User: The target is the nucleotidyltransferase domain protein from Acididesulfobacillus acetoxydans.
Target sequence: MLAFEAEIADITRQIGERFNPEQVYLFGSCAKGWAHSRSDIDLCIIMPTRDKRVLVRDMLLELNYERDVDIVVYTPEEWSKHSQDPSTFANVIRRTGVKLRG
Starting nanobody, numbered straight along the chain: QVQLQESGGGLVQPGGSLRLSCAASGRATSITTMGWFRQAPGKGREFVASILRINGLTDYTDSVKGRFTISRDNAKNTMYLQMNNLKPEDTATYYCARLDYYTEDPSPENFDHWGQGTQVTVSS

In silico complex, binder last:
């Protein structure tokens, strides 16, 4: 059972429409079912970009959201490499996160 | 606003130990990364170790693996670096740093907030 399902569904819809990522994962406390009223929505976005920090900034400025949202970006190449490596955070997200798109 | 303050540096003999502390202020996010960097005279800042807030995932530069341990105490909002078996080449100013963005690349250019530094000197 995902905490804040309506809010998560709405921001995922917006990300899909505006940025068309290859994949989106939810991670963190919302994905684990132990979120509380002040918990962030933590999203991992897989899509091509030349500058991940600029992309995250653009997403945070263009999307409509009320609670705090944290965004991590991997390119498809980075995701393919890192999500298979047990020592990485990408692997943790792949194993324990909730895929929302892709 | 984020403020970082290091302490715990000093003079130590080779083989000795020191524990550095970084007191932090300001709100952290789940993806906040805290790190230690060091700078020897005439050189750039070198990554030493980092810890990710959400799950405690750590990373270390090769030259300190097995000798240094990064940790944190969220109740005190403090990060630590336990440095054991210190060598003369560990002599440097050590900086606490923070990034509210996650990346697999721990380059100093990616970190947004820095402390003032604490001197560690290892000499016989």
């Amino acid at each position: 059972m995902l905490a804040f399902e309506a809010e998560i569904a709405d921001i995922t819809r917006q990300i899909g429409e505006r940025f068309n990522p290859e994949q989106v994962y939810l991670f963190g406390s919302c994905a684990k079912g132990w979120a509380h009223s002040r918990s962030d929505i933590d999203l991992c976005i897989i899509m091509p970009t030349r500058d991940k920090r600029v992309l995250v900034r653009d997403m945070l400025l263009e999307l409509n959201y009320e609670r705090d949202v944290d965004i991590v970006v991997y390119t498809p190449e980075e995701w393919s490499k890192h999500s298979q490596d047990p020592s990485t955070f990408a692997n943790v997200i792949r194993r324990t996160g909730v895929k929302l798109r892709g | 606003q984020v403020q970082l303050q290091e302490s715990g540096g000093g003079l130590v003999q080779p083989g000795g130990s020191l524990r550095l502390s970084c007191a932090a202020s300001g709100r952290a996010t789940s993806i906040t990364t805290m790190g230690w960097f060091r700078q020897a005279p005439g050189k750039g800042r070198e990554f030493v170790a980092s810890i990710l807030r959400i799950n405690g995932l750590t990373d270390y530069t090769d030259s300190v693996k097995g000798r240094f341990t990064i940790s944190r105490d969220n109740a005190k909002n403090t990060m630590y670096l336990q440095m054991n078996n210190l060598k003369p080449e560990d002599t440097a100013t050590y900086y606490c740093a923070r990034l509210d963005y996650y990346t697999e690349d721990p380059s100093p250019e990616n970190f947004d907030h820095w402390g003032q530094g604490t001197q560690v000197t290892v000499s016989s």
Every structure and binding outcome we discuss comes from a structure prediction model, not from a laboratory measurement. Suppose someone swapped in S30R. Would that be an upgrade for binding?

Advisor: Ser30 sits in CDR1 of the binder, where it hydrogen-bonds to the target's Asp42 and Asp70. The swap is predicted to be more of a wash, so the starting design remains the template. Arg30 forms salt bridges with Asp40, Asp42 and Asp70, but Ile31 beside it loses its contact with the target's Phe27. The new charge pairing may simply be offset by that loss.

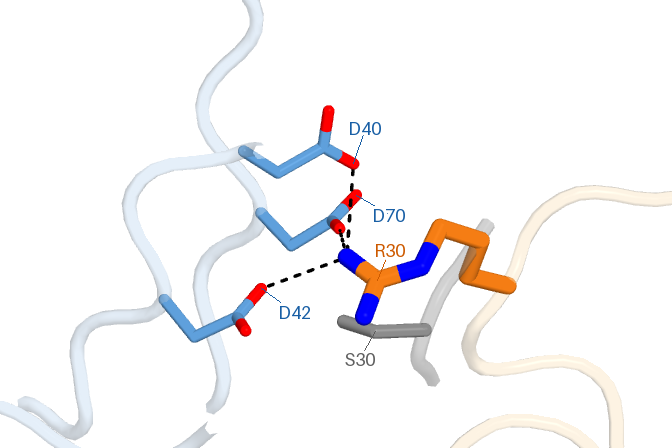
Close-up of S30R near the target's Asp40, Asp42 and Asp70, with the old side chain in gray, the new one in orange and the target in blue. Throughout, dashed lines are the polar contacts of just the one model drawn; only those that persist from model to model count as bonds in the text.

User: Next is Y102R, in CDR3. How would you tag that variant: better, worse or tie?

Advisor: In the template, Tyr102 lies against Val72 and Phe89 of the target, both hydrophobic. The predicted tag is worse, and the template stays. The model no longer settles on a confident placement, so there are no new contacts to read. A likely reason is that arginine's charge is poorly suited to a greasy surface.

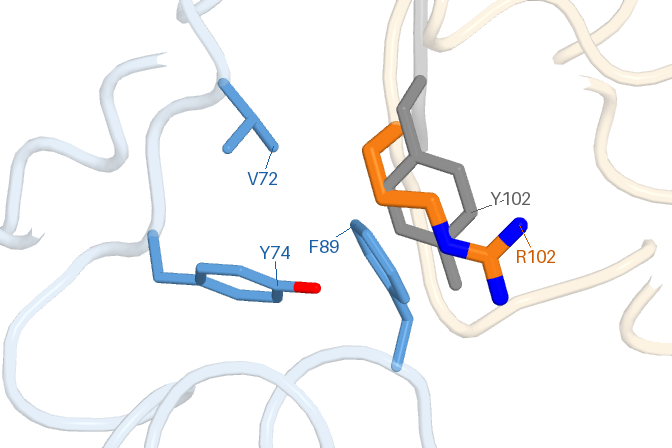
Close-up of Y102R, with the target's Val72, Tyr74 and Phe89.

User: What happens to affinity for the target when I31L + N55Y is introduced into the binder?

Advisor: Ile31, in CDR1, touches Phe27, Asp70 and Val72, while Asn55, in CDR2, rests on Phe89. Predicted affinity rises by a large margin, and this design becomes the template. Leu31 now contacts Asp70 and Phe89. Tyr55 reaches Phe27, Phe89 and Val92, and also hydrogen-bonds to the backbone of Gly28. The bigger aromatic side chain probably helps on this hydrophobic patch, but the swaps came together, so the gain can't be assigned to either one.

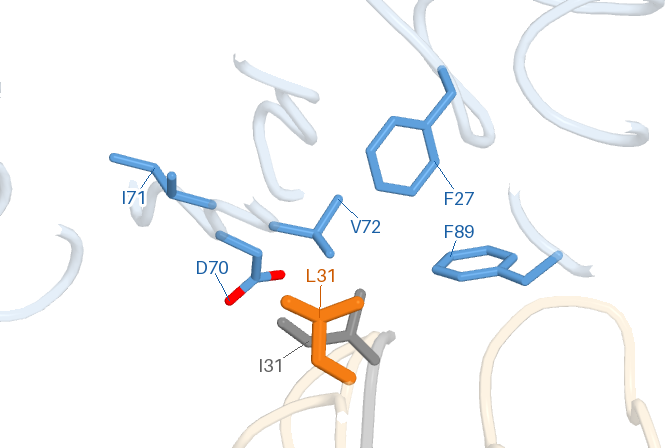
Close-up of I31L, with the target's Phe27, Asp70, Ile71, Val72 and Phe89.

User: Now that Tyr55 is in the template, describe the change in predicted affinity resulting from Y55I.

Advisor: That swap gives up the tyrosine's contacts with Phe27, Phe89 and Val92 and its hydrogen bond to Gly28's backbone. Predicted affinity falls steeply, and the template is unchanged. No dependable placement comes out for Ile55. Isoleucine is hydrophobic enough for the patch, but it has neither an aromatic ring nor a hydroxyl, and that may be what is missed.

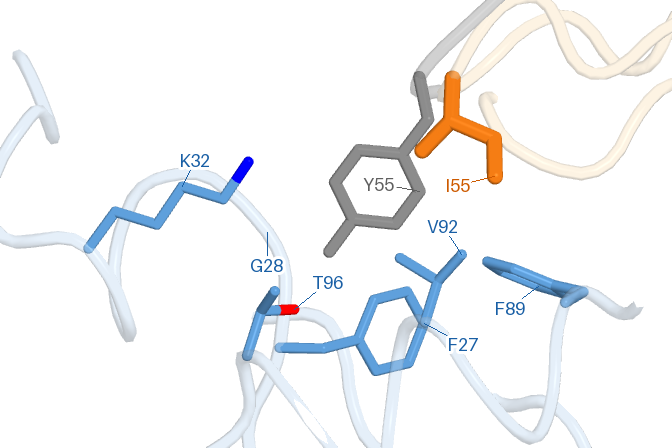
Close-up of Y55I, with the target's Phe27, Gly28, Lys32, Phe89, Val92 and Thr96.

User: Back to position 30 in CDR1. With respect to the target, does the S30H variant bind more tightly than the template?

Advisor: Ser30 still hydrogen-bonds to Asp42 and Asp70 here. The prediction is no: binding is weaker, and the template stands. His30 keeps a hydrogen bond to Asp42 and sits against Asp40 and Asp42, but the link to Asp70 is gone. Losing that polar contact is a plausible cause.

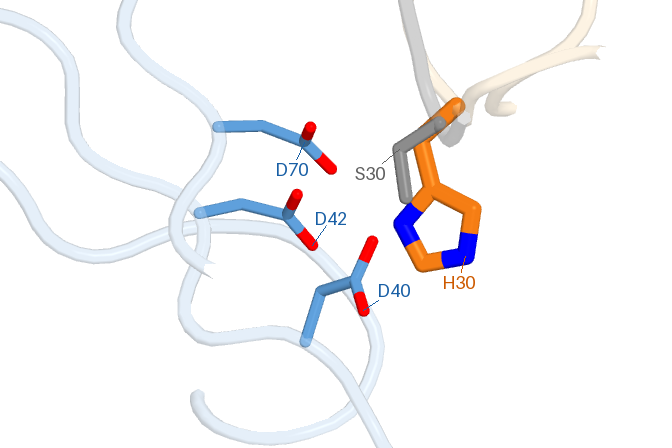
Close-up of S30H, with the target's Asp40, Asp42 and Asp70.

User: Suppose someone swapped in Y55W, keeping an aromatic ring in CDR2. Would that be an upgrade?

Advisor: The residue being replaced touches Phe27, Phe89 and Val92 and hydrogen-bonds to the backbone of Gly28. The prediction is a clear downgrade, and a large one, so Tyr55 stays in the template. Trp55 gets no confident placement. Tryptophan is bulkier and lacks tyrosine's hydroxyl, so an aromatic ring alone does not seem to be enough.

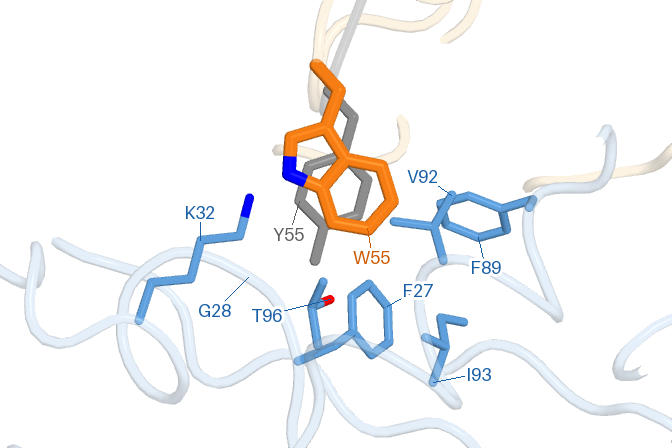
Close-up of Y55W, with the target's Phe27, Gly28, Lys32, Phe89, Val92, Ile93 and Thr96.

User: How about L99G, early in CDR3? Better, worse or tie?

Advisor: Leu99 is at the edge of the interface, making only marginal contact with the target's Arg53. The predicted tag is better, and L99G is carried into the template. Gly99 has no steady contact with the target at all, so the contacts don't explain the gain. Glycine is small and flexible, which might let the loop settle differently, but that is a guess.

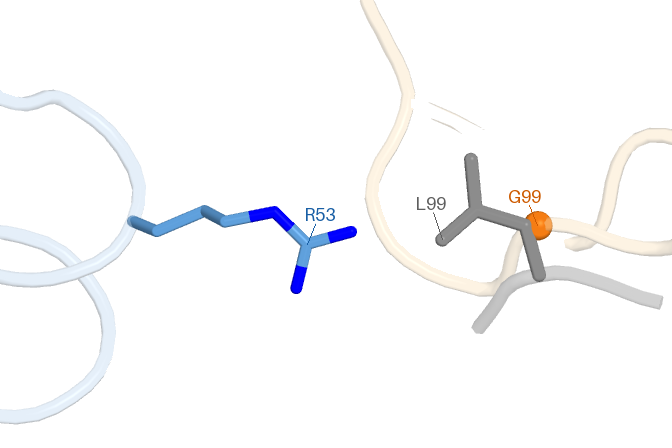
Close-up of L99G, with the target's Arg53.

User: What happens to affinity when F111Y, near the end of CDR3, is introduced?

Advisor: Phe111 has no steady contact with the target. Affinity is predicted to hold steady, so the template does not change. Tyr111 makes no steady contact either, which fits a swap that adds a hydroxyl away from the interface.

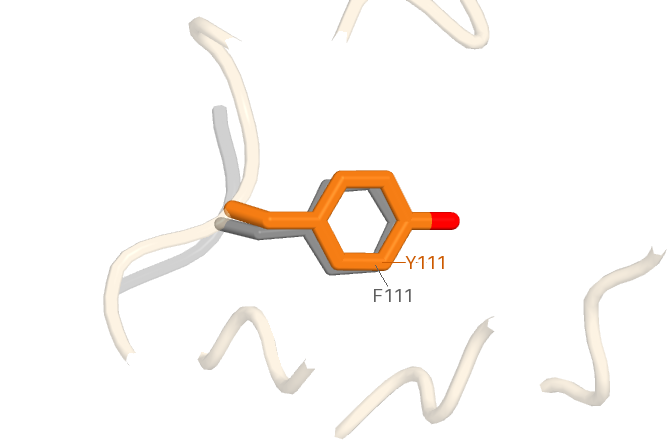
Close-up of F111Y, where no target residue is close enough to be drawn.

User: Describe the change in predicted affinity resulting from I54A, in CDR2.

Advisor: Ile54 lies against the target's Phe27 and Phe89. Predicted affinity falls, and the template keeps its isoleucine. Ala54 is too short to hold a steady contact. Nearby, Tyr55 loses its hydrogen bond to Gly28's backbone and its contact with Lys32, though Leu57 picks up Thr88. Lost hydrophobic bulk is the likely reason.

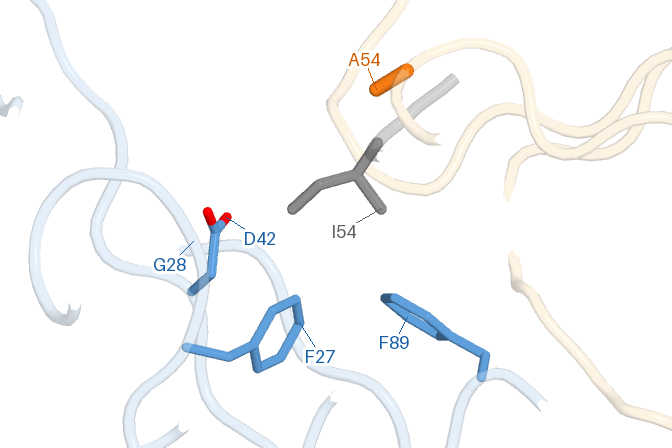
Close-up of I54A, with the target's Phe27, Gly28, Asp42 and Phe89.

User: With respect to the target, does the S30T variant bind more tightly than the template?

Advisor: Threonine would replace the serine that hydrogen-bonds to Asp42 and Asp70. The model says no: binding is weaker, and Ser30 remains. Yet Thr30 keeps both of those partners and also leans on Asp42. Elsewhere, Tyr102 loses its contact with Val72. That may contribute, but the contacts don't really account for the drop.

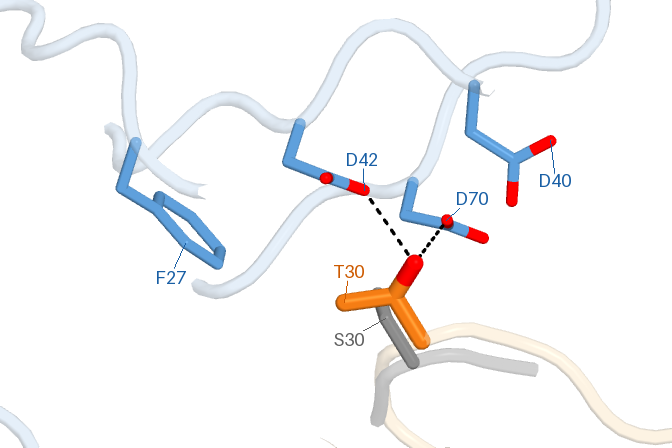
Close-up of S30T, with the target's Phe27, Asp40, Asp42 and Asp70.

User: Suppose someone swapped in L31Y + T103D. Would that be an upgrade?

Advisor: In the current template, Leu31 of CDR1 touches Phe27, Asp70, Ile71, Val72 and Phe89, while Thr103 of CDR3 just grazes Lys52. The pair is predicted to be a severe downgrade, and neither swap is kept. Tyr31 holds most of those contacts but loses Phe27. Asp103 gains a salt bridge with Lys52, yet it also sits near the like-charged Glu78. That repulsion could hurt, as could a bulkier, more polar residue at 31; this design can't separate them.

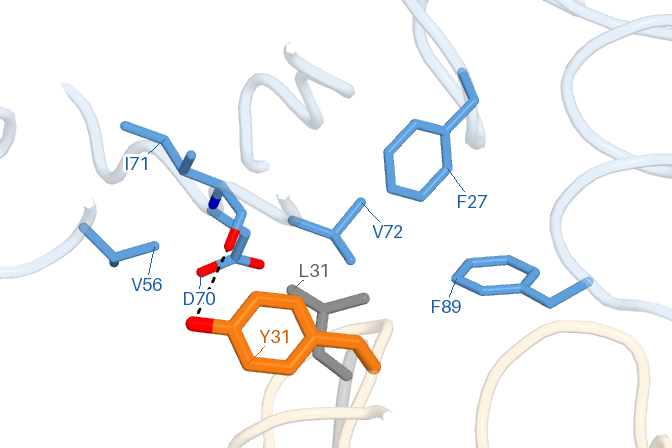
Close-up of L31Y, with the target's Phe27, Val56, Asp70, Ile71, Val72 and Phe89.

User: And L31A + N110T: better, worse or tie?

Advisor: Leu31 has the broad hydrophobic contact just described, and Asn110, in CDR3, only brushes Arg53. The predicted tag is worse, by a wide margin, and the template stands. Ala31 retains no more than a faint touch on Val72, while Thr110 sits much as asparagine did. The missing bulk at 31 is the likelier culprit, though the swaps weren't tested apart.

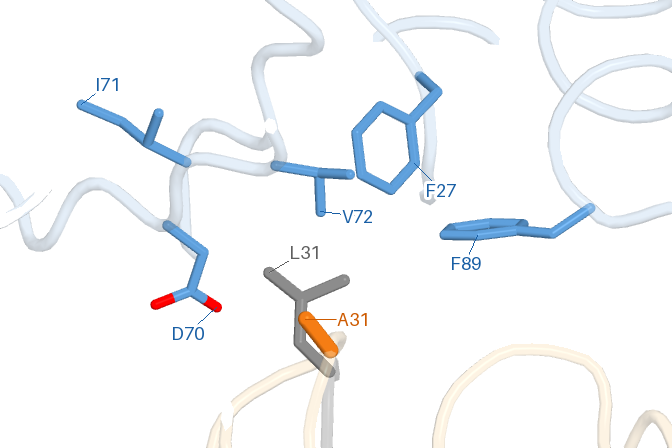
Close-up of L31A, with the target's Phe27, Asp70, Ile71, Val72 and Phe89.

User: What happens to affinity when L31V + Y55T goes in?

Advisor: This replaces Leu31, with its broad contact, and Tyr55, which touches Lys32, Phe89 and Val92 and hydrogen-bonds to Gly28's backbone. Affinity is predicted to fall, so both stay. Val31 reaches only Phe27, and Thr55 only Phe89. Arg27 does gain a salt bridge with Asp68. Both new side chains are smaller, and the shrunken hydrophobic contact probably outweighs that gain, with the blame shared between them.

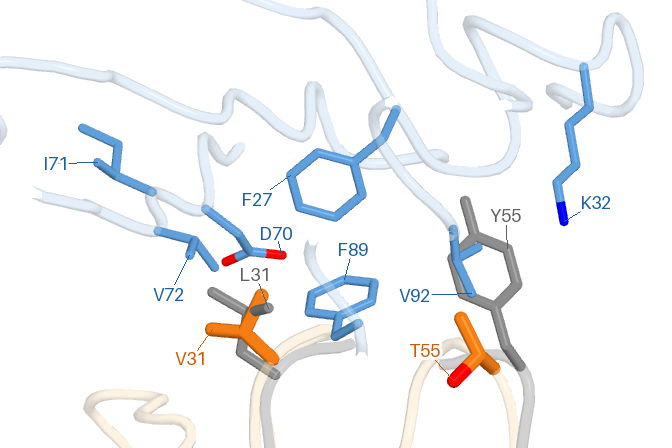
Close-up of L31V + Y55T, with the target's Phe27, Lys32, Asp70, Ile71, Val72, Phe89 and Val92.

User: Describe the change in predicted affinity resulting from Y101S + E104G in CDR3.

Advisor: Tyr101 rests on Arg53 and Val56. Glu104 hydrogen-bonds to Tyr74 and also touches His82. Predicted affinity falls, and the template is unchanged. Neither Ser101 nor Gly104 keeps a steady contact, although Thr103 makes a new backbone hydrogen bond to Lys52. Losing two contacting side chains at once is a reasonable explanation, but it doesn't show which mattered more.

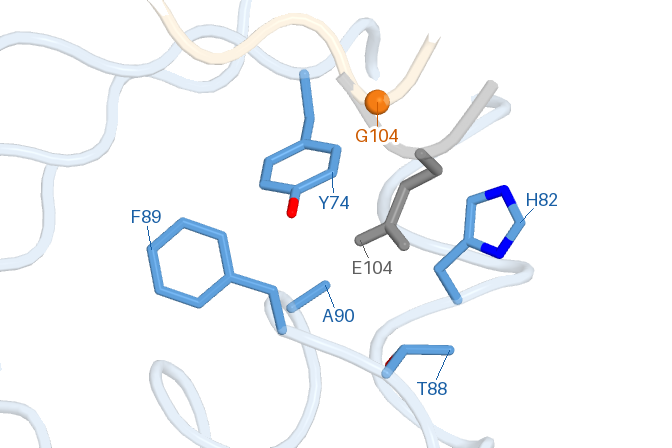
Close-up of E104G, with the target's Tyr74, His82, Thr88, Phe89 and Ala90.

User: With respect to the target, does the Y102F variant bind more tightly than the template?

Advisor: Tyr102 is the CDR3 residue lying against Val72 and Phe89. Yes, tighter binding is predicted, and Y102F joins the template. Phe102 stays on Phe89 but drops Val72. Meanwhile Glu104 gains contact with Thr88 and a hydrogen bond to Phe89's backbone, and Arg27 forms a salt bridge with Asp68. Shedding a polar hydroxyl in a hydrophobic spot probably helps.

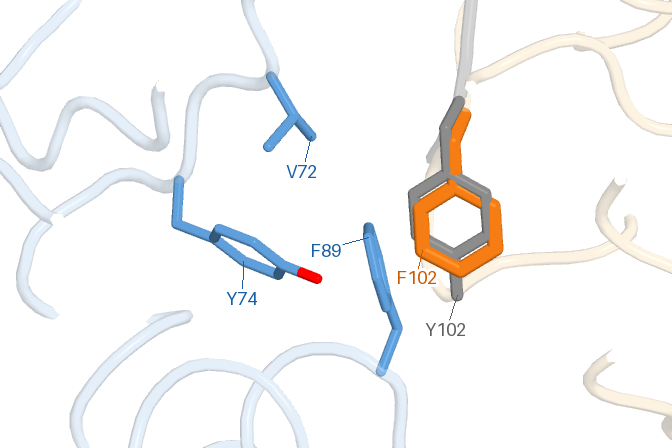
Close-up of Y102F, with the target's Val72, Tyr74 and Phe89.

User: Suppose someone swapped in E104P. Would that be an upgrade?

Advisor: In this template, Glu104 hydrogen-bonds to Tyr74 and to the backbones of Phe89 and Ala90, and it touches His82 and Thr88. The prediction is a downgrade, and a large one, so the glutamate stays. Pro104 keeps only His82, and Arg27 loses its salt bridge with Asp68. Proline's side chain cannot hydrogen-bond, which likely explains much of the fall.

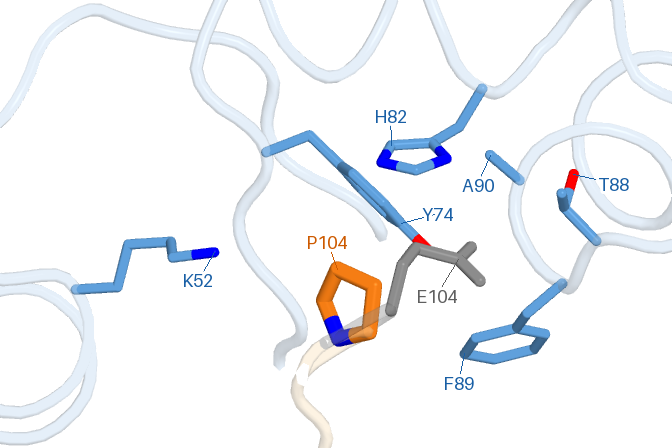
Close-up of E104P, with the target's Lys52, Tyr74, His82, Thr88, Phe89 and Ala90.

User: What about a polar replacement there, E104N? Better, worse or tie?

Advisor: It would take over from the same glutamate, with its hydrogen bonds to Tyr74 and the backbones of Phe89 and Ala90. The predicted tag is worse, again by a lot, and the template holds. Asn104 hydrogen-bonds to His82 but loses the other partners. Asparagine is shorter and uncharged, so being polar is apparently not sufficient.

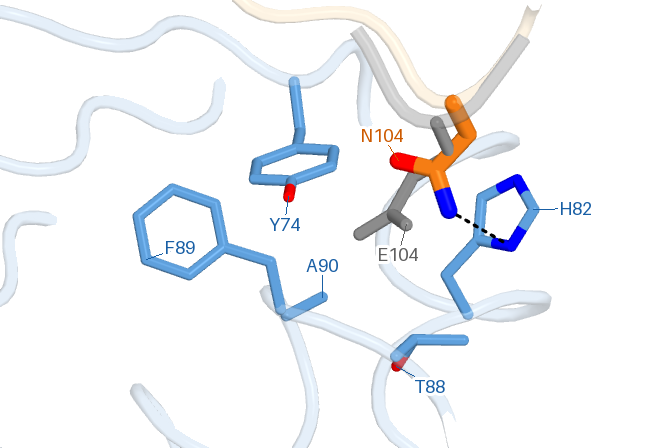
Close-up of E104N, with the target's Tyr74, His82, Thr88, Phe89 and Ala90.

User: So which design comes out on top?

Advisor: The one carrying I31L, N55Y, L99G and Y102F, which is predicted to bind far better than the starting design.
Final sequence: QVQLQESGGGLVQPGGSLRLSCAASGRATSLTTMGWFRQAPGKGREFVASILRIYGLTDYTDSVKGRFTISRDNAKNTMYLQMNNLKPEDTATYYCARGDYFTEDPSPENFDHWGQGTQVTVSS

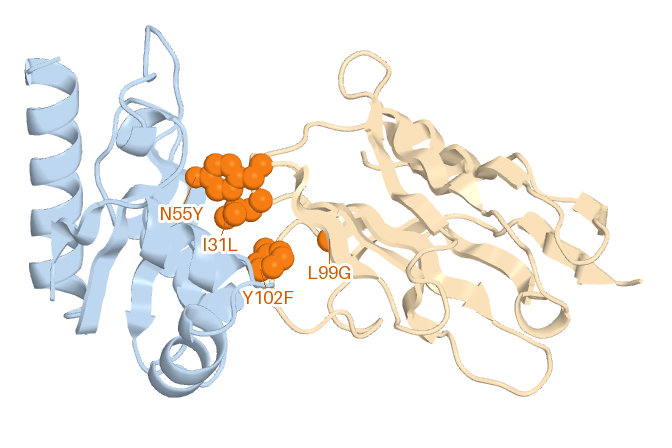
The whole final complex, with the target in pale blue, the binder in pale orange and the side chains that differ from the start as orange spheres.

User: What does this target want from a binder, then?

Advisor: The predictions favor a hydrophobic core around the target's Phe89, flanked by Phe27, Val72 and Val92. Leucine at 31 suits it; alanine, valine and tyrosine all did worse there, though always alongside another swap. Position 55 favors tyrosine, since isoleucine and tryptophan each failed alone. Position 54 needs more bulk than alanine, and 102 prefers phenylalanine to tyrosine, with arginine a poor choice. Leu52 and Leu57 also touch Phe89, but were never varied.

Around that core, charge and polarity count. Glu104 looks hard to replace: proline and asparagine both cost a lot. Near the target's Asp42 and Asp70, serine at 30 is predicted to do as well as arginine and better than histidine or threonine. Arg27 pairs with Asp68, and Asp112 with Arg53; both match opposite charges, but neither was tested. Tyr101 touches Lys52, Arg53 and Val56, and was changed only together with Glu104, so its own worth is unclear.

Things to avoid are a charge in the hydrophobic core, small side chains at 31 or 54, and any loss of Glu104's hydrogen bonds. Glycine at 99 is favored for reasons the contacts don't reveal, a reminder that contacts alone don't decide the prediction.